# Mutating a minibinder against a YHS domain-containing protein

The target, a YHS domain-containing protein from a Poribacteria bacterium: MGDGEKVRCAVDGMMMKPAAMVKVEQDGKAYYFCNDRQAEMFKANPDKYLQTISVGNLTFDLNVITIDAYKMMMSHMGMGDMIKTDEIKEKTHYFSVYPVQEHGEIALGDVKLAIQVTNTQGETRMALLKYSKMARTYEGFIAMPKGEEHEVRIRVTSPAVKISL

The starting binder, 68 residues long: SEELLGVDLYLDSDGRILASLESEALPDSRRARREWRRQVEAMFVAAEAVEDGVSVEEALRRYRARRR

Backbone model:
């Protein structure tokens, strides 16, 4: 039963079956990695890779990686040929906002997520995050405006919100 | 009825969280909640326009006109 469920690598976001991954238990929680090297990277600096956010009473894991890292992730999953060139053209980052399944799945498909990214000069980019059944996450691509620091506004709408996730 | 939720983050260029603002504590007044809802709705209109490859400015103009 659980052997068929995919889990997310805490370092690069790649989803695979747990049997194909390195498992580390820390503070009563299981974390999964593509290899021993990534597990050691996580142990050395866990806060770098644990990016949990709260949106109201909802909890999500945030993963933001470069387009190059996204391509590597897709290739490792055997999906490199499925990358749509026009979707990633002139984009710099892949965003994934993964719902925490503490109370089962949220009403997937009825929840909409949008992001607004703004640099310190006020340059703004927008993206809609769309749910992917395969990745079990809300994902999208954006051209991060130039700069070292960005304000990101994440907004979530659900037509029939109960607090259950 | 539809629920609208949000969070604001500050990220570095590698996507690491520098700060998280619990900035969208829902306003206490009904008037302020309506204004916040309008802002969120406009953001989705803009994001959907980008997804559809159409003018964000025109999409927002039509949205604002419908509200009158």
């Amino acid at each position: 039963m659980g052997d068929g469920e995919k889990v997310r690598c805490a370092v690069d976001g790649m989803m695979m079956k747990p049997a194909a991954m390195v498992k580390v238990e820390q503070d009563g929680k299981a974390y999964y990695f593509c290899n021993d090297r990534q597990a050691e990277m996580f142990k050395a600096n866990p806060d770098k890779y644990l990016q949990t956010i709260s949106v109201g009473n909802l909890t999500f894991d945030l993963n933001v990686i470069t387009i190059d890292a996204y391509k590597m992730m897709m290739s490792h999953m055997g999906m490199g040929d499925m990358i749509k060139t026009d979707e990633i053209k002139e984009k710099t980052h892949y965003f994934s906002v993964y719902p925490v399944q503490e109370h089962g799945e949220i009403a997937l498909g009825d929840v909409k997520l949008a992001i607004q990214v703004t640099n310190t000069q006020g340059e703004t980019r927008m993206a809609l995050l769309k749910y992917s059944k395969m990745a079990r996450t809300y994902e999208g691509f954006i051209a991060m405006p130039k700069g070292e620091e960005h304000e990101v506004r994440i907004r979530v709408t659900s037509p029939a919100v109960k607090i259950s996730l | 009825s539809e629920e609208l939720l949000g969070v604001d983050l500050y990220l570095d260029s590698d996507g690491r969280i520098l700060a998280s603002l619990e900035s969208e504590a829902l306003p206490d007044s009904r008037r302020a909640r309506r204004e916040w809802r309008r802002q969120v709705e406009a953001m989705f209109v803009a994001a959907e326009a980008v997804e559809d490859g159409v003018s964000v400015e025109e999409a927002l103009r039509r949205y604002r006109a419908r509200r009158r």

The site centres on a target strand running from His150 to Ser158. The binder's first strand pairs with it through backbone hydrogen bonds, and the following loop reaches target Lys48 and Gln51. A binder helix lies across the sheet, over target Ala114, Met126, Leu128 and Arg155.

All structures and outcomes here are computed predictions, untested by experiment. Each variant is made from, and compared with, the best binder so far, called the reference.

## Glu2 to Arg

Binder Glu2, at the start of the first strand, hydrogen-bonds to target Thr157. The predicted effect of Arg on binding is positive.

Arg2 keeps that bond, adds one to the backbone of target Asp110, and rests against target Thr157 and Ser158. Its long side chain, tipped with hydrogen-bond donors, probably bridges parts of the site that Glu cannot. This variant becomes the reference.

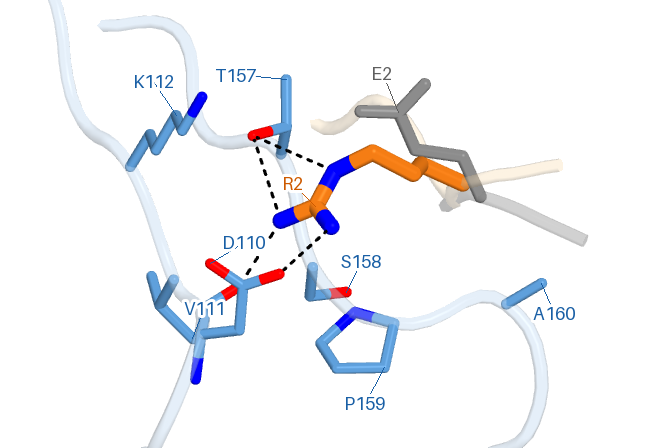
Glu2 to Arg, with the old side chain gray, the new one orange, and target residues, including Asp110, Thr157 and Ser158, blue. Throughout, dashed lines are the polar contacts of just the one model drawn; the discussion ignores those that don't recur across predictions.

## Glu3 to Arg and Glu22 to Asp

Binder Glu3 pairs with the backbone of target Ser158 and touches target Lys162, while Glu22, in the second strand, has no steady partner on the target. Under these mutations, predicted affinity moves upward.

Arg3 preserves the pairing, hydrogen-bonds to target Asn57 and touches target Ala160. Asp22 still has no lasting contact. The new bond may help, but neither mutation is tested alone. Both are carried forward.

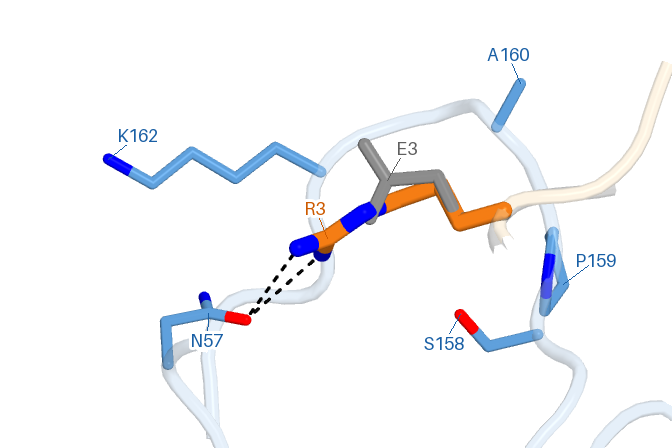
Glu3 to Arg beside target Asn57, Ser158, Ala160 and Lys162.

## Leu11 to Met

Binder Leu11, late in the first strand, pairs with the backbone of target His150 and leans on target Val152. According to the prediction, Met probably impairs binding severely.

Met11 keeps both contacts and reaches target Val64 and Phe95, while contacts shift around binder Ser13. These changes do not explain the loss, and show that touching more residues need not help. Leu11 stays.

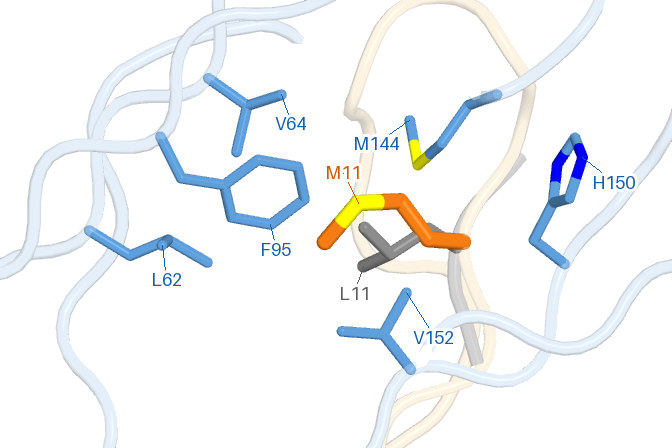
Leu11 to Met among target Val64, Phe95, His150 and Val152.

## Tyr10 to Leu

Binder Tyr10, on the first strand, lies against target Glu151. For Leu, the computed verdict is binding about level with the reference.

Leu10 touches target Glu149 as well as Glu151, while binder Asp8 loses contact with target Arg153. The aromatic ring seems dispensable, perhaps because Leu covers similar surface. The reference is kept.

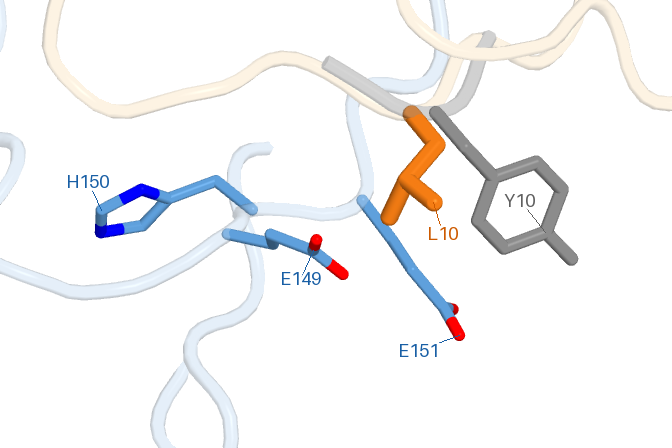
Tyr10 to Leu beside target Glu149, His150 and Glu151.

## Tyr10 to Asp

The same Tyr10, resting on target Glu151, now becomes Asp. The modelled effect on binding is strongly negative.

No reliable binding arrangement emerges, so there are no new contacts to read. Plausibly, a short acidic side chain gives up packing and is repelled by target Glu149 and Glu151. Tyr10 remains.

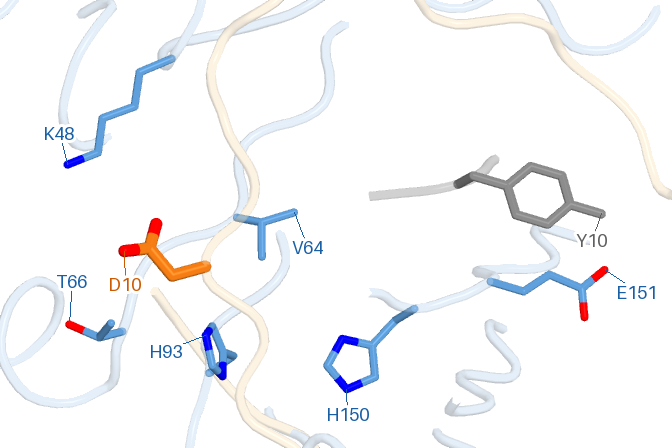
Tyr10 to Asp, laid onto the earlier design's pose, near target His150 and Glu151.

## Arg2 to Glu

Binder Arg2, which hydrogen-bonds to target Thr157 and the backbone of target Asp110, returns to Glu. Under this mutation, expected affinity moves downward.

Glu2 only grazes target Ser158 and Pro159. A carboxylate cannot donate hydrogen bonds to backbone carbonyls, which probably explains why the comparison favors Arg in both directions. Arg2 is retained.

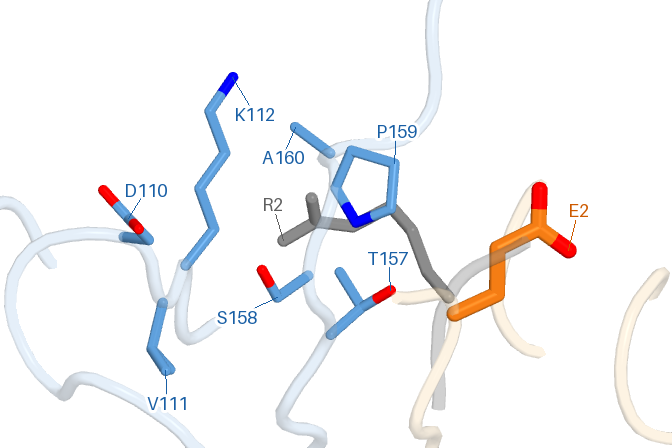
Arg2 to Glu near target Asp110, Thr157, Ser158 and Pro159.

## Leu9 to Ile

Binder Leu9, in the first strand, nestles against target Ile53 and Ile154 and pairs with the backbone of target Val152. Ile is predicted to impair binding greatly.

Ile9 keeps these contacts and also presses on target Val152, so the contacts offer no clear cause. Branching next to the backbone may fit this hydrophobic patch less comfortably. The mutation is dropped.

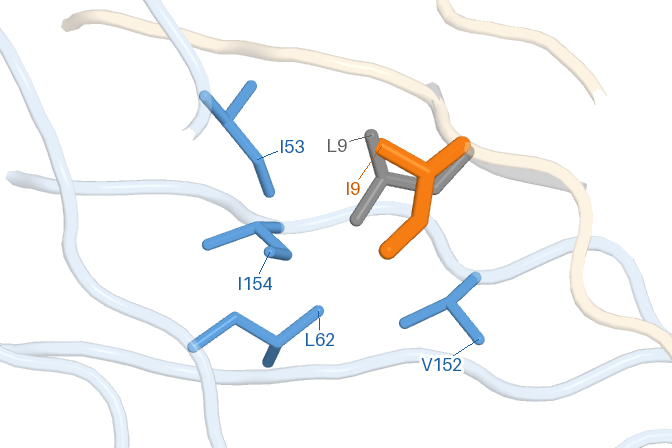
Leu9 to Ile among target Ile53, Leu62, Val152 and Ile154.

## Tyr10 to Leu and Leu11 to Met

Binder Tyr10 and Leu11 touch target Glu151 and Val152, respectively. With both mutated, predicted binding is essentially unchanged from the reference.

Leu10 meets target Glu149, and Met11 reaches target Val64, Phe95, Met144 and Val152. The large penalty of Met11 alone disappears, suggesting that its neighbour affects how it settles. Neither mutation is adopted.

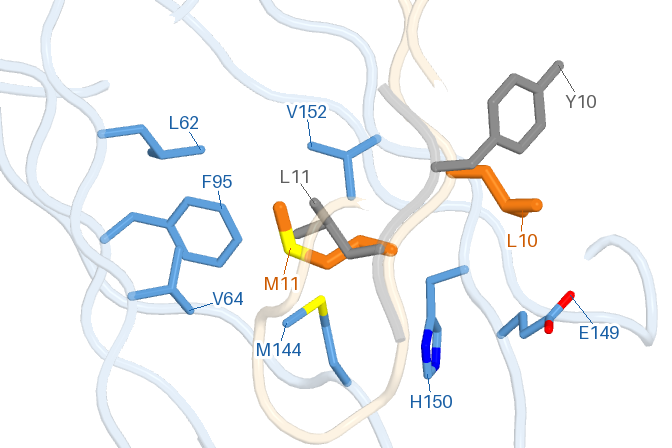
Tyr10 to Leu and Leu11 to Met with target Val64, Phe95, Met144, Glu149 and Val152.

## Tyr10 to Leu and Glu51 to Asp

Binder Tyr10 sits on target Glu151. In the helix, binder Glu51 touches target Leu128 and forms a salt bridge with target Lys130. The computed effect of mutating both is neutral.

Leu10 shifts to target Glu149, while Asp51 keeps the salt bridge and the Leu128 contact. The shorter acid apparently reaches far enough. The reference stands.

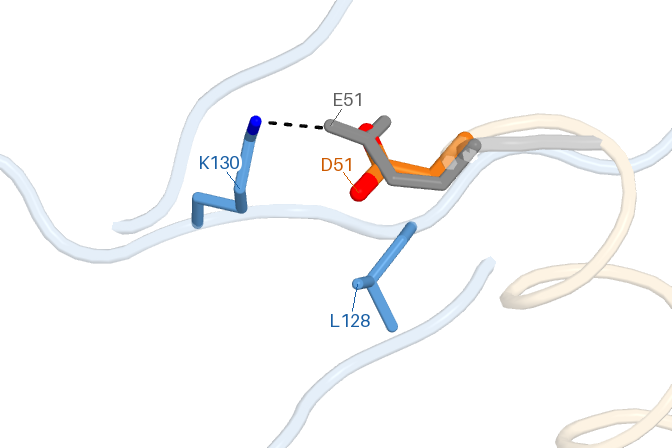
Glu51 to Asp beside target Leu128 and Lys130.

## Leu9 to Tyr and Arg16 to Leu

Binder Leu9 contacts target Ile53 and Ile154, and Arg16, in the binder's loop, lies against target Lys48. Under these mutations, predicted affinity falls sharply.

The binder cannot be placed with confidence. Tyr may crowd the hydrophobic patch, and Leu removes a long polar side chain from the loop, but this variant cannot separate the two effects. Both are discarded.

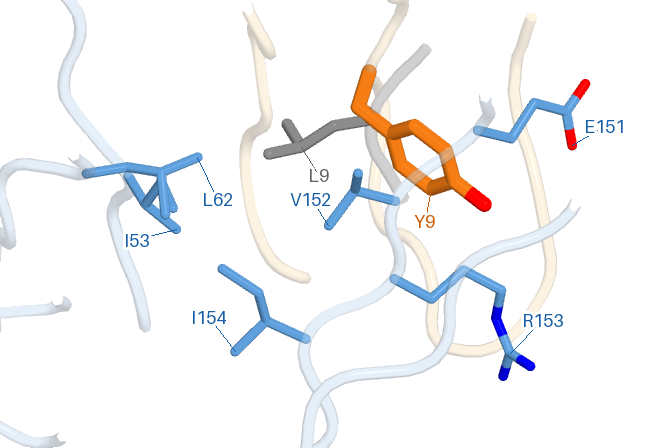
Leu9 to Tyr with target Ile53, Leu62, Val152 and Ile154.

## Leu9 to Phe

Here binder Leu9, against target Ile53 and Ile154, changes alone. In the prediction, Phe probably weakens binding by a wide margin.

Phe9 still touches both isoleucines but loses the backbone pairing with target Val152, and binder Val7 no longer packs against target Ile154. The ring seems too bulky to let the strands lie together properly. Leu9 stays.

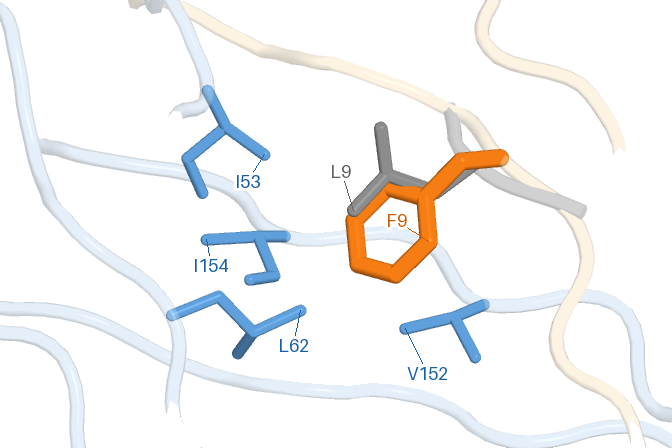
Leu9 to Phe among target Ile53, Leu62, Val152 and Ile154.

## Tyr10 to Phe and Ser13 to Glu

Binder Tyr10 touches target Glu151, and Ser13, in the binder's loop, pairs with the backbone of target Glu148. For this pair, modelled binding is about the same as in the reference.

Both new residues keep those contacts. Glu13 brings a negative charge close to target Glu148 at no evident net cost, perhaps because a loop can accommodate it. The reference does not change.

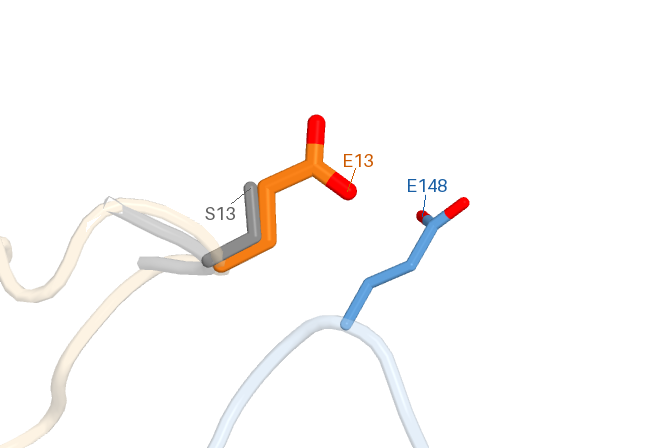
Ser13 to Glu beside target Glu148.

## Glu24 to Thr and Gln39 to Asp

Binder Glu24, in a loop, just brushes target Gly56, and Gln39, in the binder's helix, makes no persistent target contact. The predicted effect of the two mutations is positive.

Thr24 and Asp39 remain just as peripheral. Elsewhere, hydrogen bonds appear from binder Tyr10 to target Glu151 and from binder Ser23 to target Arg155. The benefit may therefore be indirect, through a small adjustment of the binder, and cannot be assigned to either mutation. Both enter the reference.

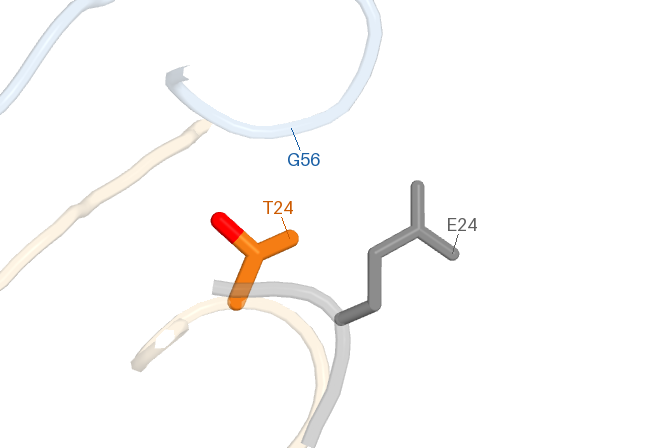
Glu24 to Thr near target Gly56, with the old binder laid onto the new pose.

## Asp14 to Glu and Met43 to Leu

In the loop, binder Asp14 skims target Lys48. In the helix, binder Met43 covers target Ala114, Ile115, Gln116 and Arg155. Under these mutations, computed affinity hardly moves.

Glu14 has no stable partner. Leu43 keeps target Gln116 and Arg155 but trades the other two for Met126, so one hydrophobic contact may compensate for another. Neither mutation is kept.

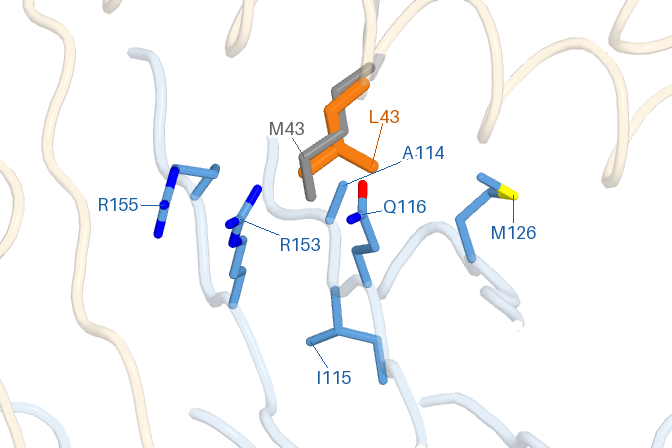
Met43 to Leu over target Ala114, Ile115, Gln116, Met126 and Arg155.

## Ser1 to Phe and Val40 to Asp

Binder Ser1 lightly touches target Ala160, and Val40, in the binder's helix, rests on target Arg155. Together, the mutations are expected to impair binding severely.

Phe1 finds no steady contact. Asp40 forms a salt bridge with target Arg155, while binder Tyr10 loses its hydrogen bond to target Glu151. The bridge may not repay the cost of stripping water from Asp, although Phe1 could also be responsible. The variant is set aside.

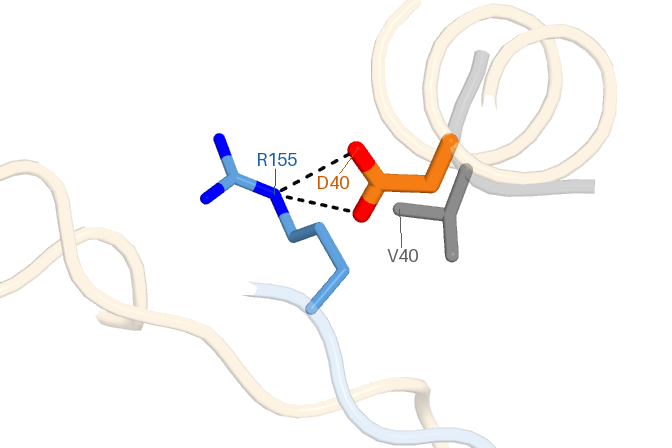
Val40 to Asp beside target Arg155.

## Ala47 to Phe

Binder Ala47, in the helix, sits against target Leu128. For Phe, the predicted verdict is binding much weaker than in the reference.

The ring touches target Ala114, Met126, Ala127 and Leu128, but binder Ala46 and Glu48 lose their contacts with target Met126 and Leu128, respectively. The added bulk probably props the helix away from the sheet. Ala47 is retained.

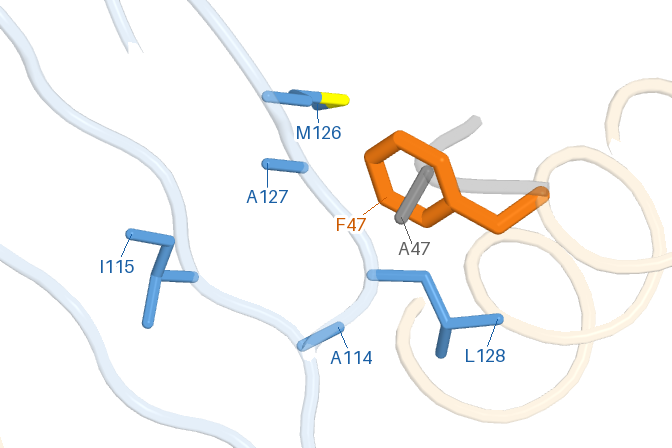
Ala47 to Phe over target Ala114, Met126, Ala127 and Leu128.

## Arg16 to Leu

In the current reference, binder Arg16 hydrogen-bonds to the backbone of target Lys48 and lies along that residue and target Gln51. The computed effect of Leu is strongly negative.

The prediction yields no trustworthy placement. A Leu side chain cannot make that bond, so the loop may lose an anchor. This mutation alone could account for the earlier result alongside Tyr9, though that does not show Tyr9 to be harmless. Arg16 stays.

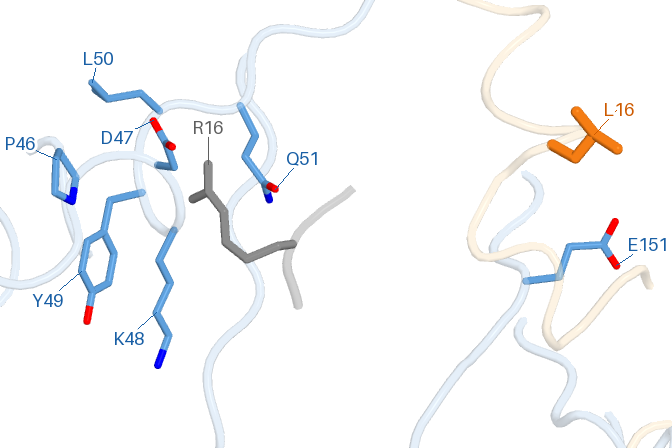
Arg16 to Leu, laid onto the earlier design's pose, near target Asp47, Lys48 and Gln51.

## Leu18 to Phe and Ala46 to Glu

Binder Leu18, in the second strand, touches target Glu149, and binder Ala46, in the helix, touches target Met126. Under these mutations, modelled affinity drops steeply.

The complex is too uncertain to reveal contacts. Either a bulky ring on the strand or a charge beside the target's methionine could be the cause. Neither is carried forward.

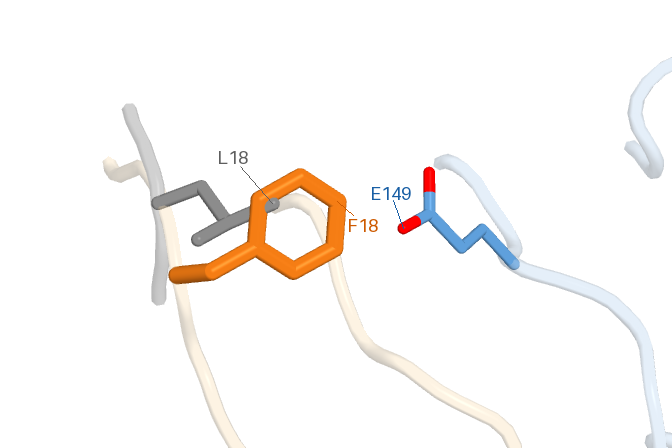
Leu18 to Phe beside target Glu149.

## Leu4 to Phe and Phe44 to Trp

Binder Leu4, in the first strand, touches target Thr157. From the helix, binder Phe44 sits among target Lys112, Leu113, Ala114, Leu128, Arg155, Val156 and Thr157. Enlarging both is predicted to impair binding greatly.

No dependable arrangement results. Trp may overfill a space that Phe already occupies well, but Phe4 could contribute too. The reference is unchanged.

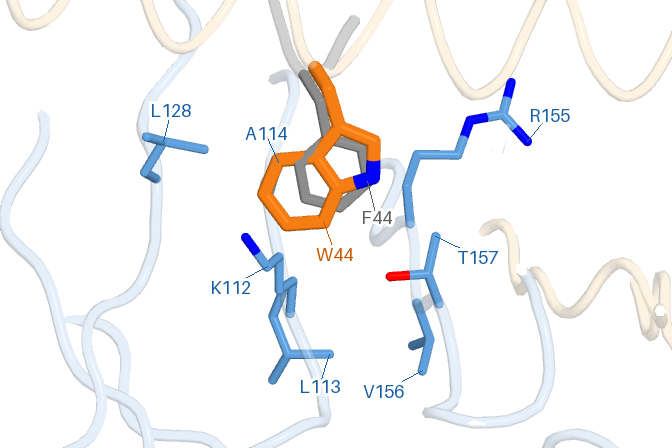
Phe44 to Trp among target Lys112, Ala114, Leu128, Arg155 and Thr157.

## The resulting design and what the target wants

The best design overall: SRRLLGVDLYLDSDGRILASLDSTALPDSRRARREWRRDVEAMFVAAEAVEDGVSVEEALRRYRARRR

It carries Glu2 to Arg, Glu3 to Arg, Glu22 to Asp, Glu24 to Thr and Gln39 to Asp. Its predicted binding is far better than that of the starting binder, and its interface is modelled with confidence.

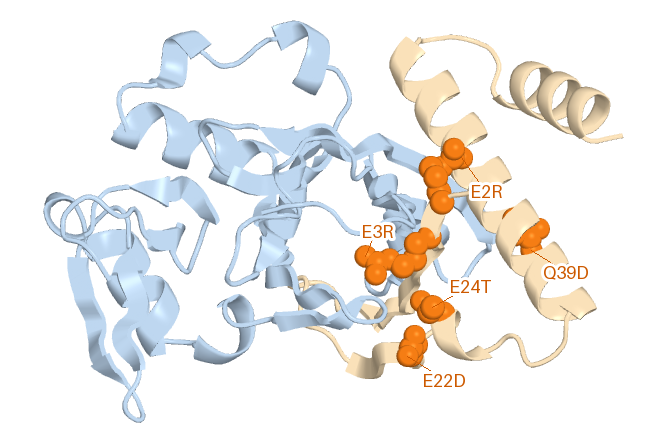
The final complex, with the target pale blue, the binder pale orange, and side chains that differ from the start as orange spheres.

The predictions favor a binder strand paired along target His150 to Ser158, with hydrophobic side chains at binder positions 5, 7, 9 and 11. Position 9 prefers Leu over both Ile and Phe. Leu is also the safer choice at 11, where Met is tolerated only alongside Leu10. Position 10 accepts Tyr, Phe or Leu, but Asp is disfavored beside the target's glutamates.

Near either end of that strand, the predictions favor Arg at binder positions 2 and 16, where it can hydrogen-bond to target backbone. Binder Arg3 with Asp22, and Thr24 with Asp39, are supported only as pairs.

On the binder's helix, the favored pattern is a broadly packed Phe44, a small Ala47, Met or Leu at 43, and an acid at 51 facing target Lys130. Acids at binder positions 40 and 46 and larger residues at 4, 18 and 44 deserve caution, although each is tested only with a second mutation. Across this site, the predictions favor preserving strand pairing and close helix packing over adding bulk to reach more residues.